# A series of minibinder variants against a DUF3006 protein

The target was a DUF3006 domain-containing protein from Robinsoniella.

Target sequence: MFVIDRIEKKYAVCEMEDKTMINILIEKLPSGCKEGSCLELNENGEYIILEEETVQRKKRMEERFSRLFQK

Starting binder sequence: NPNLTYKEAIELVLRKAKEVAKRTKTPREFAEAMIPVVEDVLSGFPEMAAEFVEALEMNSEDAYWMFMKNVAILEAQ

In silico complex, binder last:
Amino acid sequence: MFVIDRIEKKYAVCEMEDKTMINILIEKLPSGCKEGSCLELNENGEYIILEEETVQRKKRMEERFSRLFQK
Amino acid sequence: NPNLTYKEAIELVLRKAKEVAKRTKTPREFAEAMIPVVEDVLSGFPEMAAEFVEALEMNSEDAYWMFMKNVAILEAQ
């Protein structure tokens, strides 16, 4: 699993599990990718969006901000 | 700033976030501009400052909206 850090004109900058950053051409990515999307490479060599993981990552960040602002 | 209570520091961060939002055009520009603000204002609370910085780096659009929501809450008081 890896996460999109940002979308540039022709490529997405992606953060891998080991914290290294790689560039992936946008044409190789599924439609709907944006900053914070979680993806994986499947057995067929296709990138797929992990929708549940993407939602959970967003929830964890929102909970973190809520805690930080309310403290 | 080590002389502030956490509540005072958060209020100052939010007031500065309102000003940063006026002079930045994208959530990414906002998030980048807010990192040094958070580090400076929350210097007395370094673990909390680090958590804010991490959240700003994780998703700039969500961070922007969370800051603006809390600015609105502060202004309603």

All structures and binding outcomes described here were predicted by computer, and none was measured.

## 1. A55L

The first variant carried A55L, in helix 3 of the binder, and the modelled interface improved over that of the starting design. Alanine had touched only target F65, whereas leucine also reached target M61 and R64. The larger hydrocarbon side chain probably filled space that a methyl group had left open. Nearby, binder E51 switched its salt bridge from target R67 to R64, and binder M66 gained a contact with target E62. This variant became the current lead.

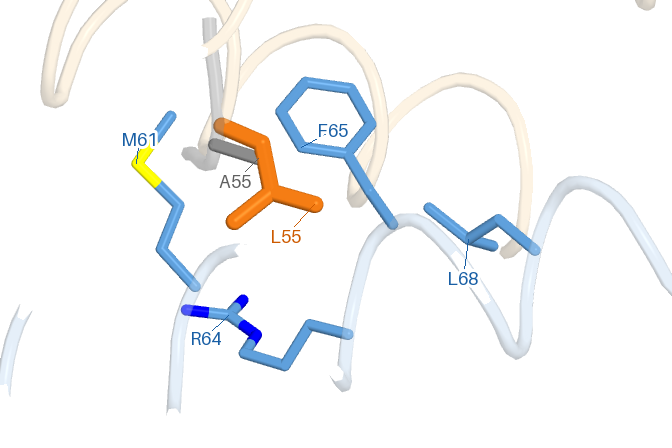
The A55L site, with the old side chain in gray, the new one in orange, and target M61, R64, F65 and L68 in blue. The close-ups each come from a single predicted structure, whose polar contacts are dashed; some don't hold up in repeat predictions, and the text doesn't count them.

## 2. L55R

With L55R at the same position, the modelled interface deteriorated sharply. Leucine had rested against target M61, R64 and F65, but the arginine variant could not be placed reliably on the target, so its contacts were unknown. A likely cause was the cost of burying a positive charge among nonpolar side chains and beside another arginine. The current lead kept L55.

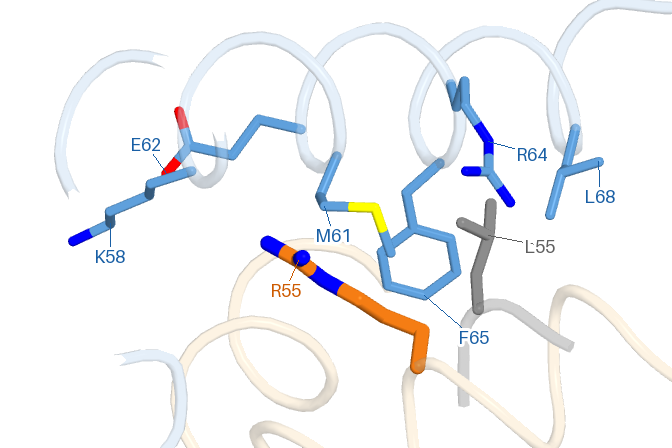
The L55R mutation, shown with target K58, M61, E62, R64, F65 and L68.

## 3. M48D

The mutation M48D, also in helix 3, improved the modelled interface. Methionine had lain against target L68 and K71. Aspartate preserved those contacts and added a salt bridge to K71, which plausibly explained the gain, since a carboxylate can complement a lysine's charge as methionine cannot. The current lead now carried both A55L and M48D.

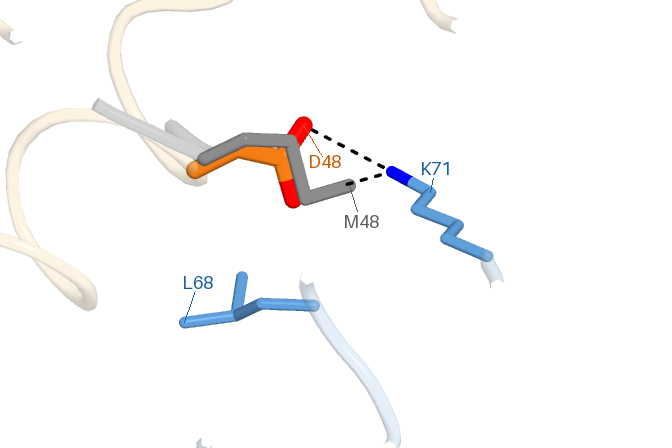
The M48D site beside target L68 and K71.

## 4. M66A

Shortening a helix 4 side chain with M66A left the modelled interface about the same. Methionine had touched target E62 and F65, and alanine retained only F65. Elsewhere, binder R28 lost its hydrogen bond to the backbone of target D5 and its salt bridge with target E35, and sat near the like charge of target R6. These interactions seemed dispensable here, but the mutation offered no advantage and was not kept.

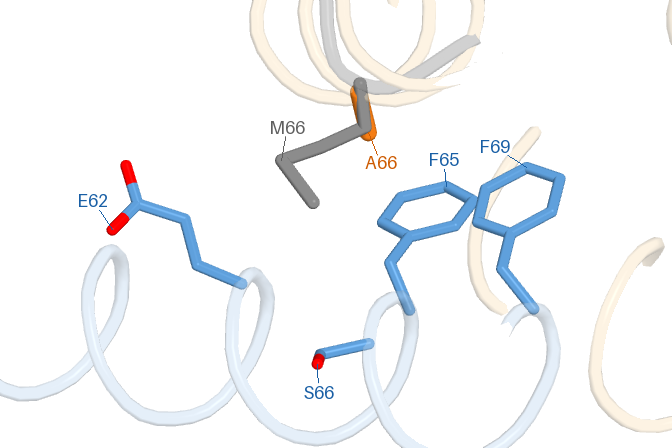
The M66A mutation with target E62, F65, S66 and F69.

## 5. F67Y

F67Y added a hydroxyl group to a ring in helix 4, and the modelled interface was essentially unchanged. Tyrosine met target F65 and F69 just as phenylalanine had. The shared aromatic ring presumably supplied the contact, with the hydroxyl neither helping nor interfering. The current lead stayed as it was.

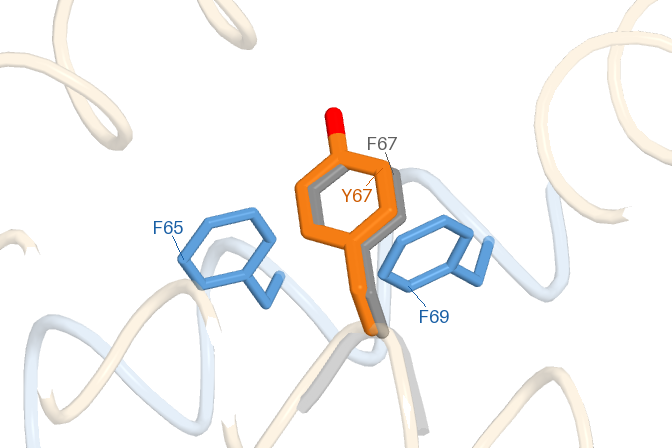
The F67Y site next to target F65 and F69.

## 6. F67L

Removing that ring with F67L also made little difference to the modelled interface. Leucine stayed against target F69 but no longer reached target F65. Binder I10 picked up a contact with target F69, while binder D48 lost its contact with target L68. Position 67 apparently accepted a nonaromatic hydrophobic side chain too, though the current lead retained phenylalanine.

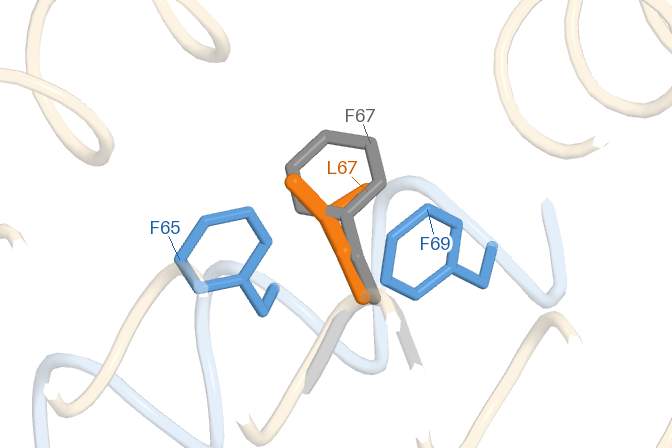
The F67L mutation, drawn with target F65 and F69.

## 7. E54Y

The next variant carried E54Y in helix 3, and the modelled interface deteriorated. Glutamate had formed a salt bridge with target R64, whereas tyrosine simply lay against it. Binder R28 and N59 also lost their hydrogen bonds to the target backbone at D5 and E35, respectively, and binder M58 parted from target M61. Replacing a polar partner of the arginine with a bulky ring may have disturbed the wider fit. The mutation was set aside.

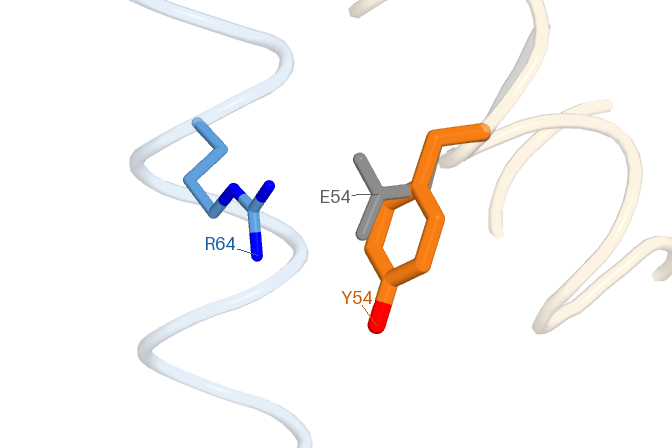
The E54Y site and target R64.

## 8. L55K

L55K caused a severe deterioration of the modelled interface. In place of leucine's fit against target M61, R64 and F65, the prediction offered no dependable arrangement of the complex. Lysine thus behaved like arginine, supporting the inference that this largely nonpolar patch accommodated a positive charge poorly. Leucine remained in the current lead.

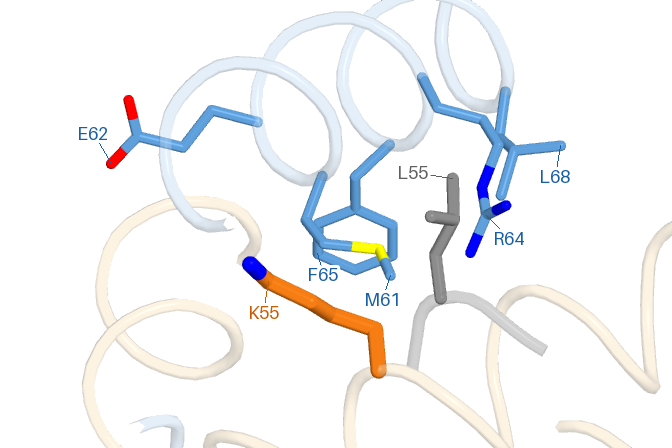
The L55K mutation among target M61, E62, R64, F65 and L68.

## 9. M66N

When M66N put a polar amide into helix 4, the modelled interface held steady. Asparagine maintained methionine's contacts with target E62 and F65, and binder I10 came into contact with target F69. Together with the alanine variant, this suggested that position 66 did not need a long hydrophobic side chain, despite lying at the interface. M66N was not carried forward.

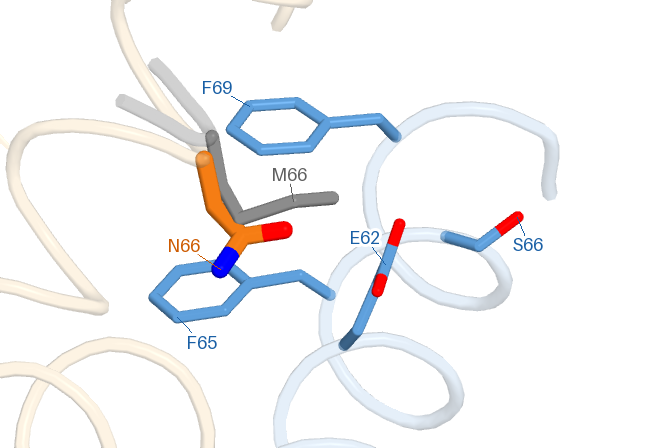
The M66N site with target E62, F65, S66 and F69.

## 10. S60N

After S60N, at the start of helix 4, the modelled interface deteriorated greatly. Serine had hydrogen-bonded to target E35 through both its backbone and its side chain, but asparagine only grazed that glutamate. The binder shifted on the target: its R28 lost the links to target D5 and E35, and its D62 lost contact with target M61.

Both side chains are polar, so geometry was the likelier problem. Serine's short reach may have let its hydroxyl and backbone engage the same carboxylate in a way the larger amide could not reproduce. The current lead kept S60.

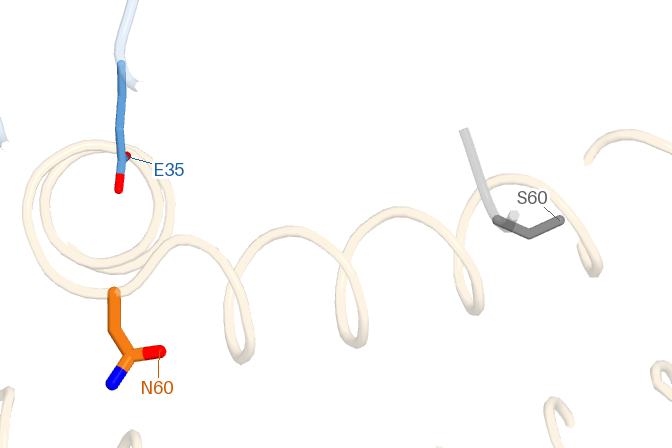
The S60N site and target E35, with the old binder superimposed on the new pose.

## 11. L55M

L55M kept position 55 hydrophobic, and the modelled interface deteriorated. Methionine touched target M61, R64 and F65 as leucine had, so the local contacts did not explain the result. The losses lay elsewhere: binder R28 left target R6, binder D48 left target L68, and binder N59 lost its hydrogen bond to the backbone of target E35. Branched leucine may have seated the helix better than the more flexible methionine, and it was retained.

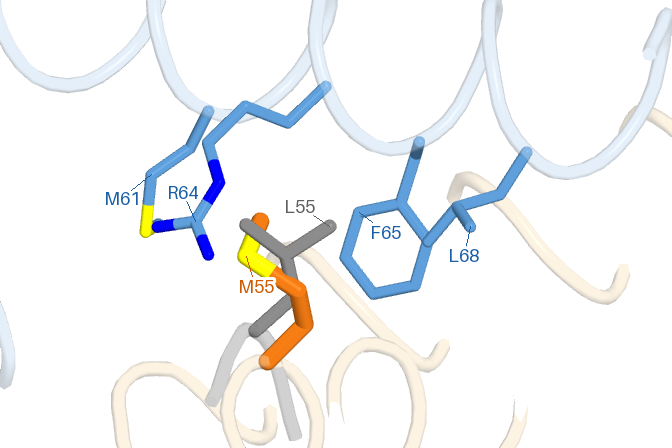
The L55M mutation beside target M61, R64, F65 and L68.

## 12. T5S

T5S, in a loop near the binder's N-terminus, had no appreciable effect on the modelled interface. Neither threonine nor serine made a lasting contact with the target, which probably explained why losing a methyl group mattered so little. Binder M58 gained a contact with target R57, but the variant did not replace the current lead.

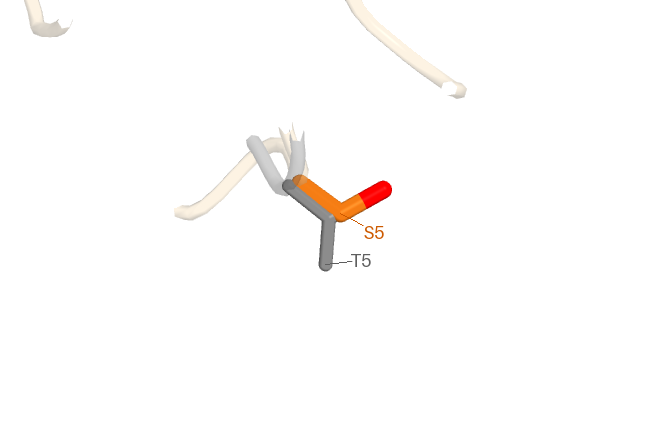
The T5S site, with no target residue near enough to be drawn.

## 13. A21G

With A21G in helix 1, the modelled interface stayed much as it had been. The position had no consistent partner on the target before or after, although elsewhere binder D62 came near the like charge of target E62. Glycine generally makes a helix less stable than alanine does, but no such cost was evident in this outcome. The current lead kept alanine.

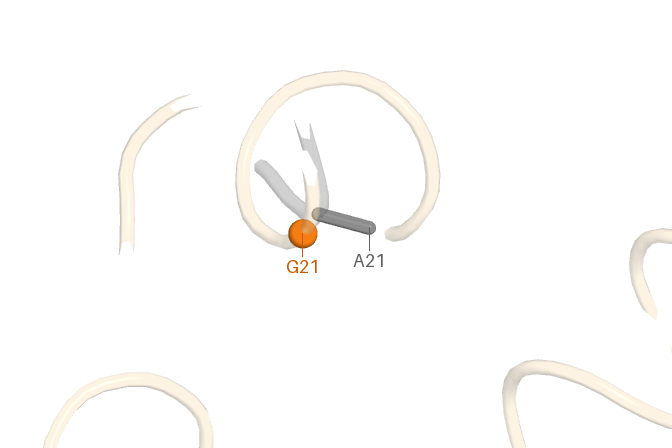
The A21G mutation, with no target residue close enough to appear.

## 14. E51Q

Neutralizing a helix 3 glutamate with E51Q left the modelled interface at about the same level. Glutamate had formed a salt bridge with target R64 and touched target L68, and glutamine kept only the L68 contact. The salt bridge appeared expendable, perhaps because binder E54 still paired with the same arginine. The mutation was not adopted.

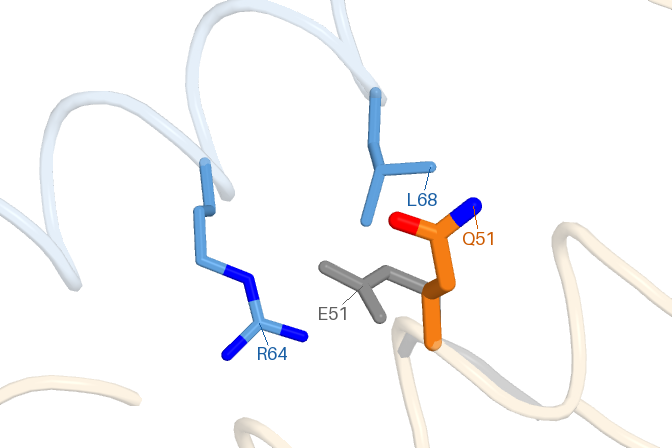
The E51Q site with target R64 and L68.

## 15. E51R

E51R reversed the charge at that position, and the modelled interface deteriorated steeply. Like glutamine, arginine kept the contact with target L68 and gave up the salt bridge to target R64. Binder D48 also lost touch with target L68, a change that had been tolerated in the F67L variant.

The lost contacts therefore seemed insufficient to explain so large a decline. More likely, a long, positively charged side chain was unfavorable near target R64. The neutral variant helped to separate the effect of removing a charge from that of introducing its opposite. The current lead retained E51.

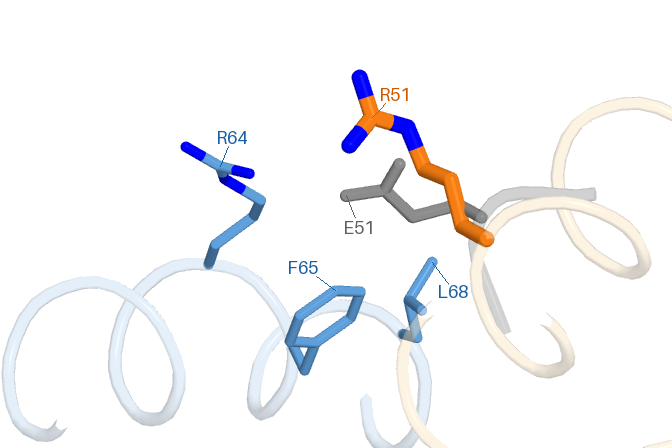
The E51R mutation alongside target R64, F65 and L68.

## 16. D62V

The helix 4 mutation D62V brought an improvement in the modelled interface. Aspartate had touched target K58 and M61 and formed a salt bridge with the lysine. Valine gave up that bridge, stayed against both residues and also reached target F65.

The added nonpolar contact apparently outweighed the lost charge pair. Removing an acid from the neighborhood of target E62 may also have helped, since the two had been close in some earlier models. This variant became the current lead, carrying A55L, M48D and D62V.

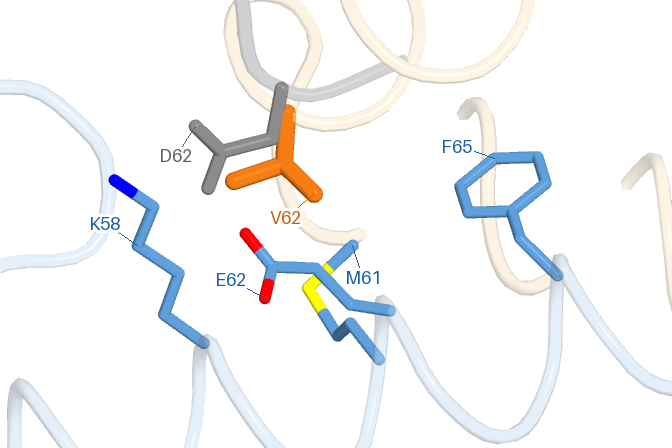
The D62V site with target K58, M61, E62 and F65.

## 17. E57R

A charge reversal in the binder's helix 3, E57R, produced no real change in the modelled interface. Glutamate had made only marginal contact with target D5, and arginine did the same. An arginine can pair with an aspartate, but this one probably lay too far out to do so usefully. The current lead kept its glutamate.

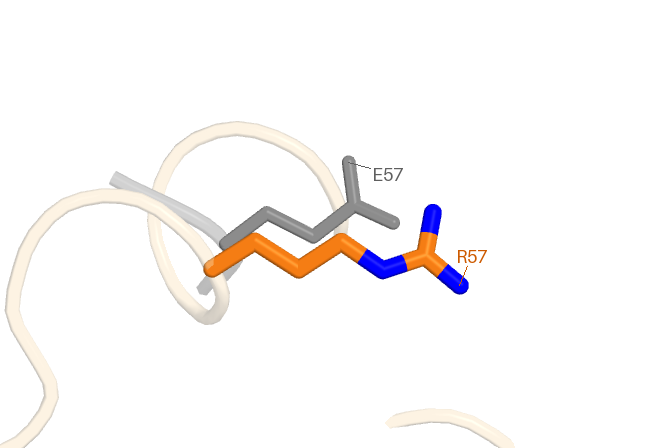
The binder's E57R mutation, with no target residue within drawing range.

## 18. E54Q

The E54Q variant had a modelled interface comparable to that of the current lead. Glutamate's salt bridge with target R64 became a hydrogen bond from glutamine. Read alongside E54Y, this suggested that a polar partner of similar size was sufficient for the arginine, even without a negative charge. The mutation was not taken forward.

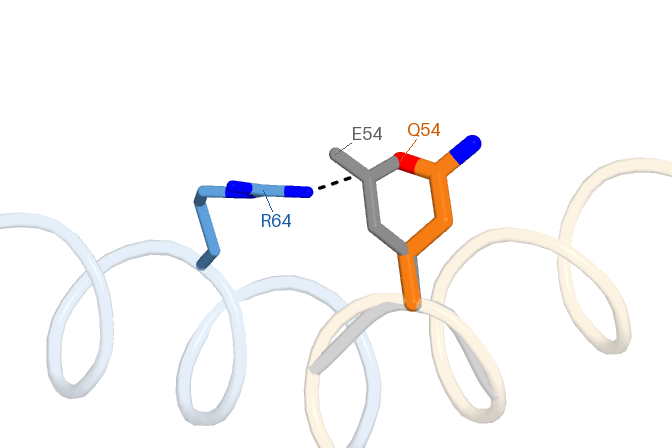
The E54Q site beside target R64.

## 19. F67Y

F67Y was tried again, now in a binder containing V62, and once more the modelled interface neither improved nor deteriorated appreciably. Tyrosine preserved phenylalanine's contacts with target F65 and F69. Binder E51 added a packing contact with target R64, and binder M58 one with target R57, without evident benefit. F67 stayed in place.

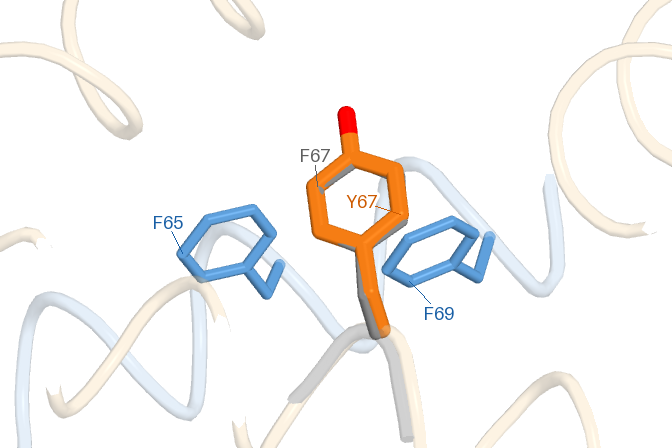
The F67Y mutation, shown with target F65 and F69.

## The final design and what the target wants

The best design combined A55L, M48D and D62V. Its modelled interface was greatly improved over the starting one and was predicted with confidence.

Final binder sequence: NPNLTYKEAIELVLRKAKEVAKRTKTPREFAEAMIPVVEDVLSGFPEDAAEFVELLEMNSEVAYWMFMKNVAILEAQ

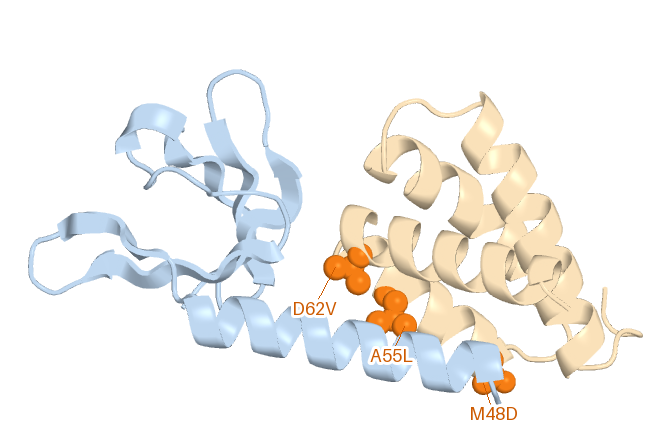
The whole final complex, with the target in pale blue, the binder in pale orange and the side chains that differ from the start as orange spheres.

The predictions favored a binder that covered the target's helical patch of M61, F65, L68 and F69 with nonpolar side chains. Leucine was the best residue tried at binder position 55, and valine outperformed aspartate at 62. Binder L14, F52 and A63 also touched this patch but were never varied. Position 67 accepted phenylalanine, tyrosine or leucine, and position 66 tolerated both a small residue and a polar one.

Around that patch, the predictions favored well-placed polar groups on the binder: aspartate at 48 for target K71, serine at 60 for target E35, and glutamate or glutamine at 51 and 54 near target R64. The glutamines were tried only separately, so neutralizing both positions remained untested. Mutations at binder positions 5, 21 and 57, which had little or no contact with the target, offered no gain.

For predicted binding, the changes most worth avoiding were a positive charge at binder position 51 or 55 and asparagine in place of S60. Tyrosine at 54 and methionine at 55 were also disfavored, though less severely.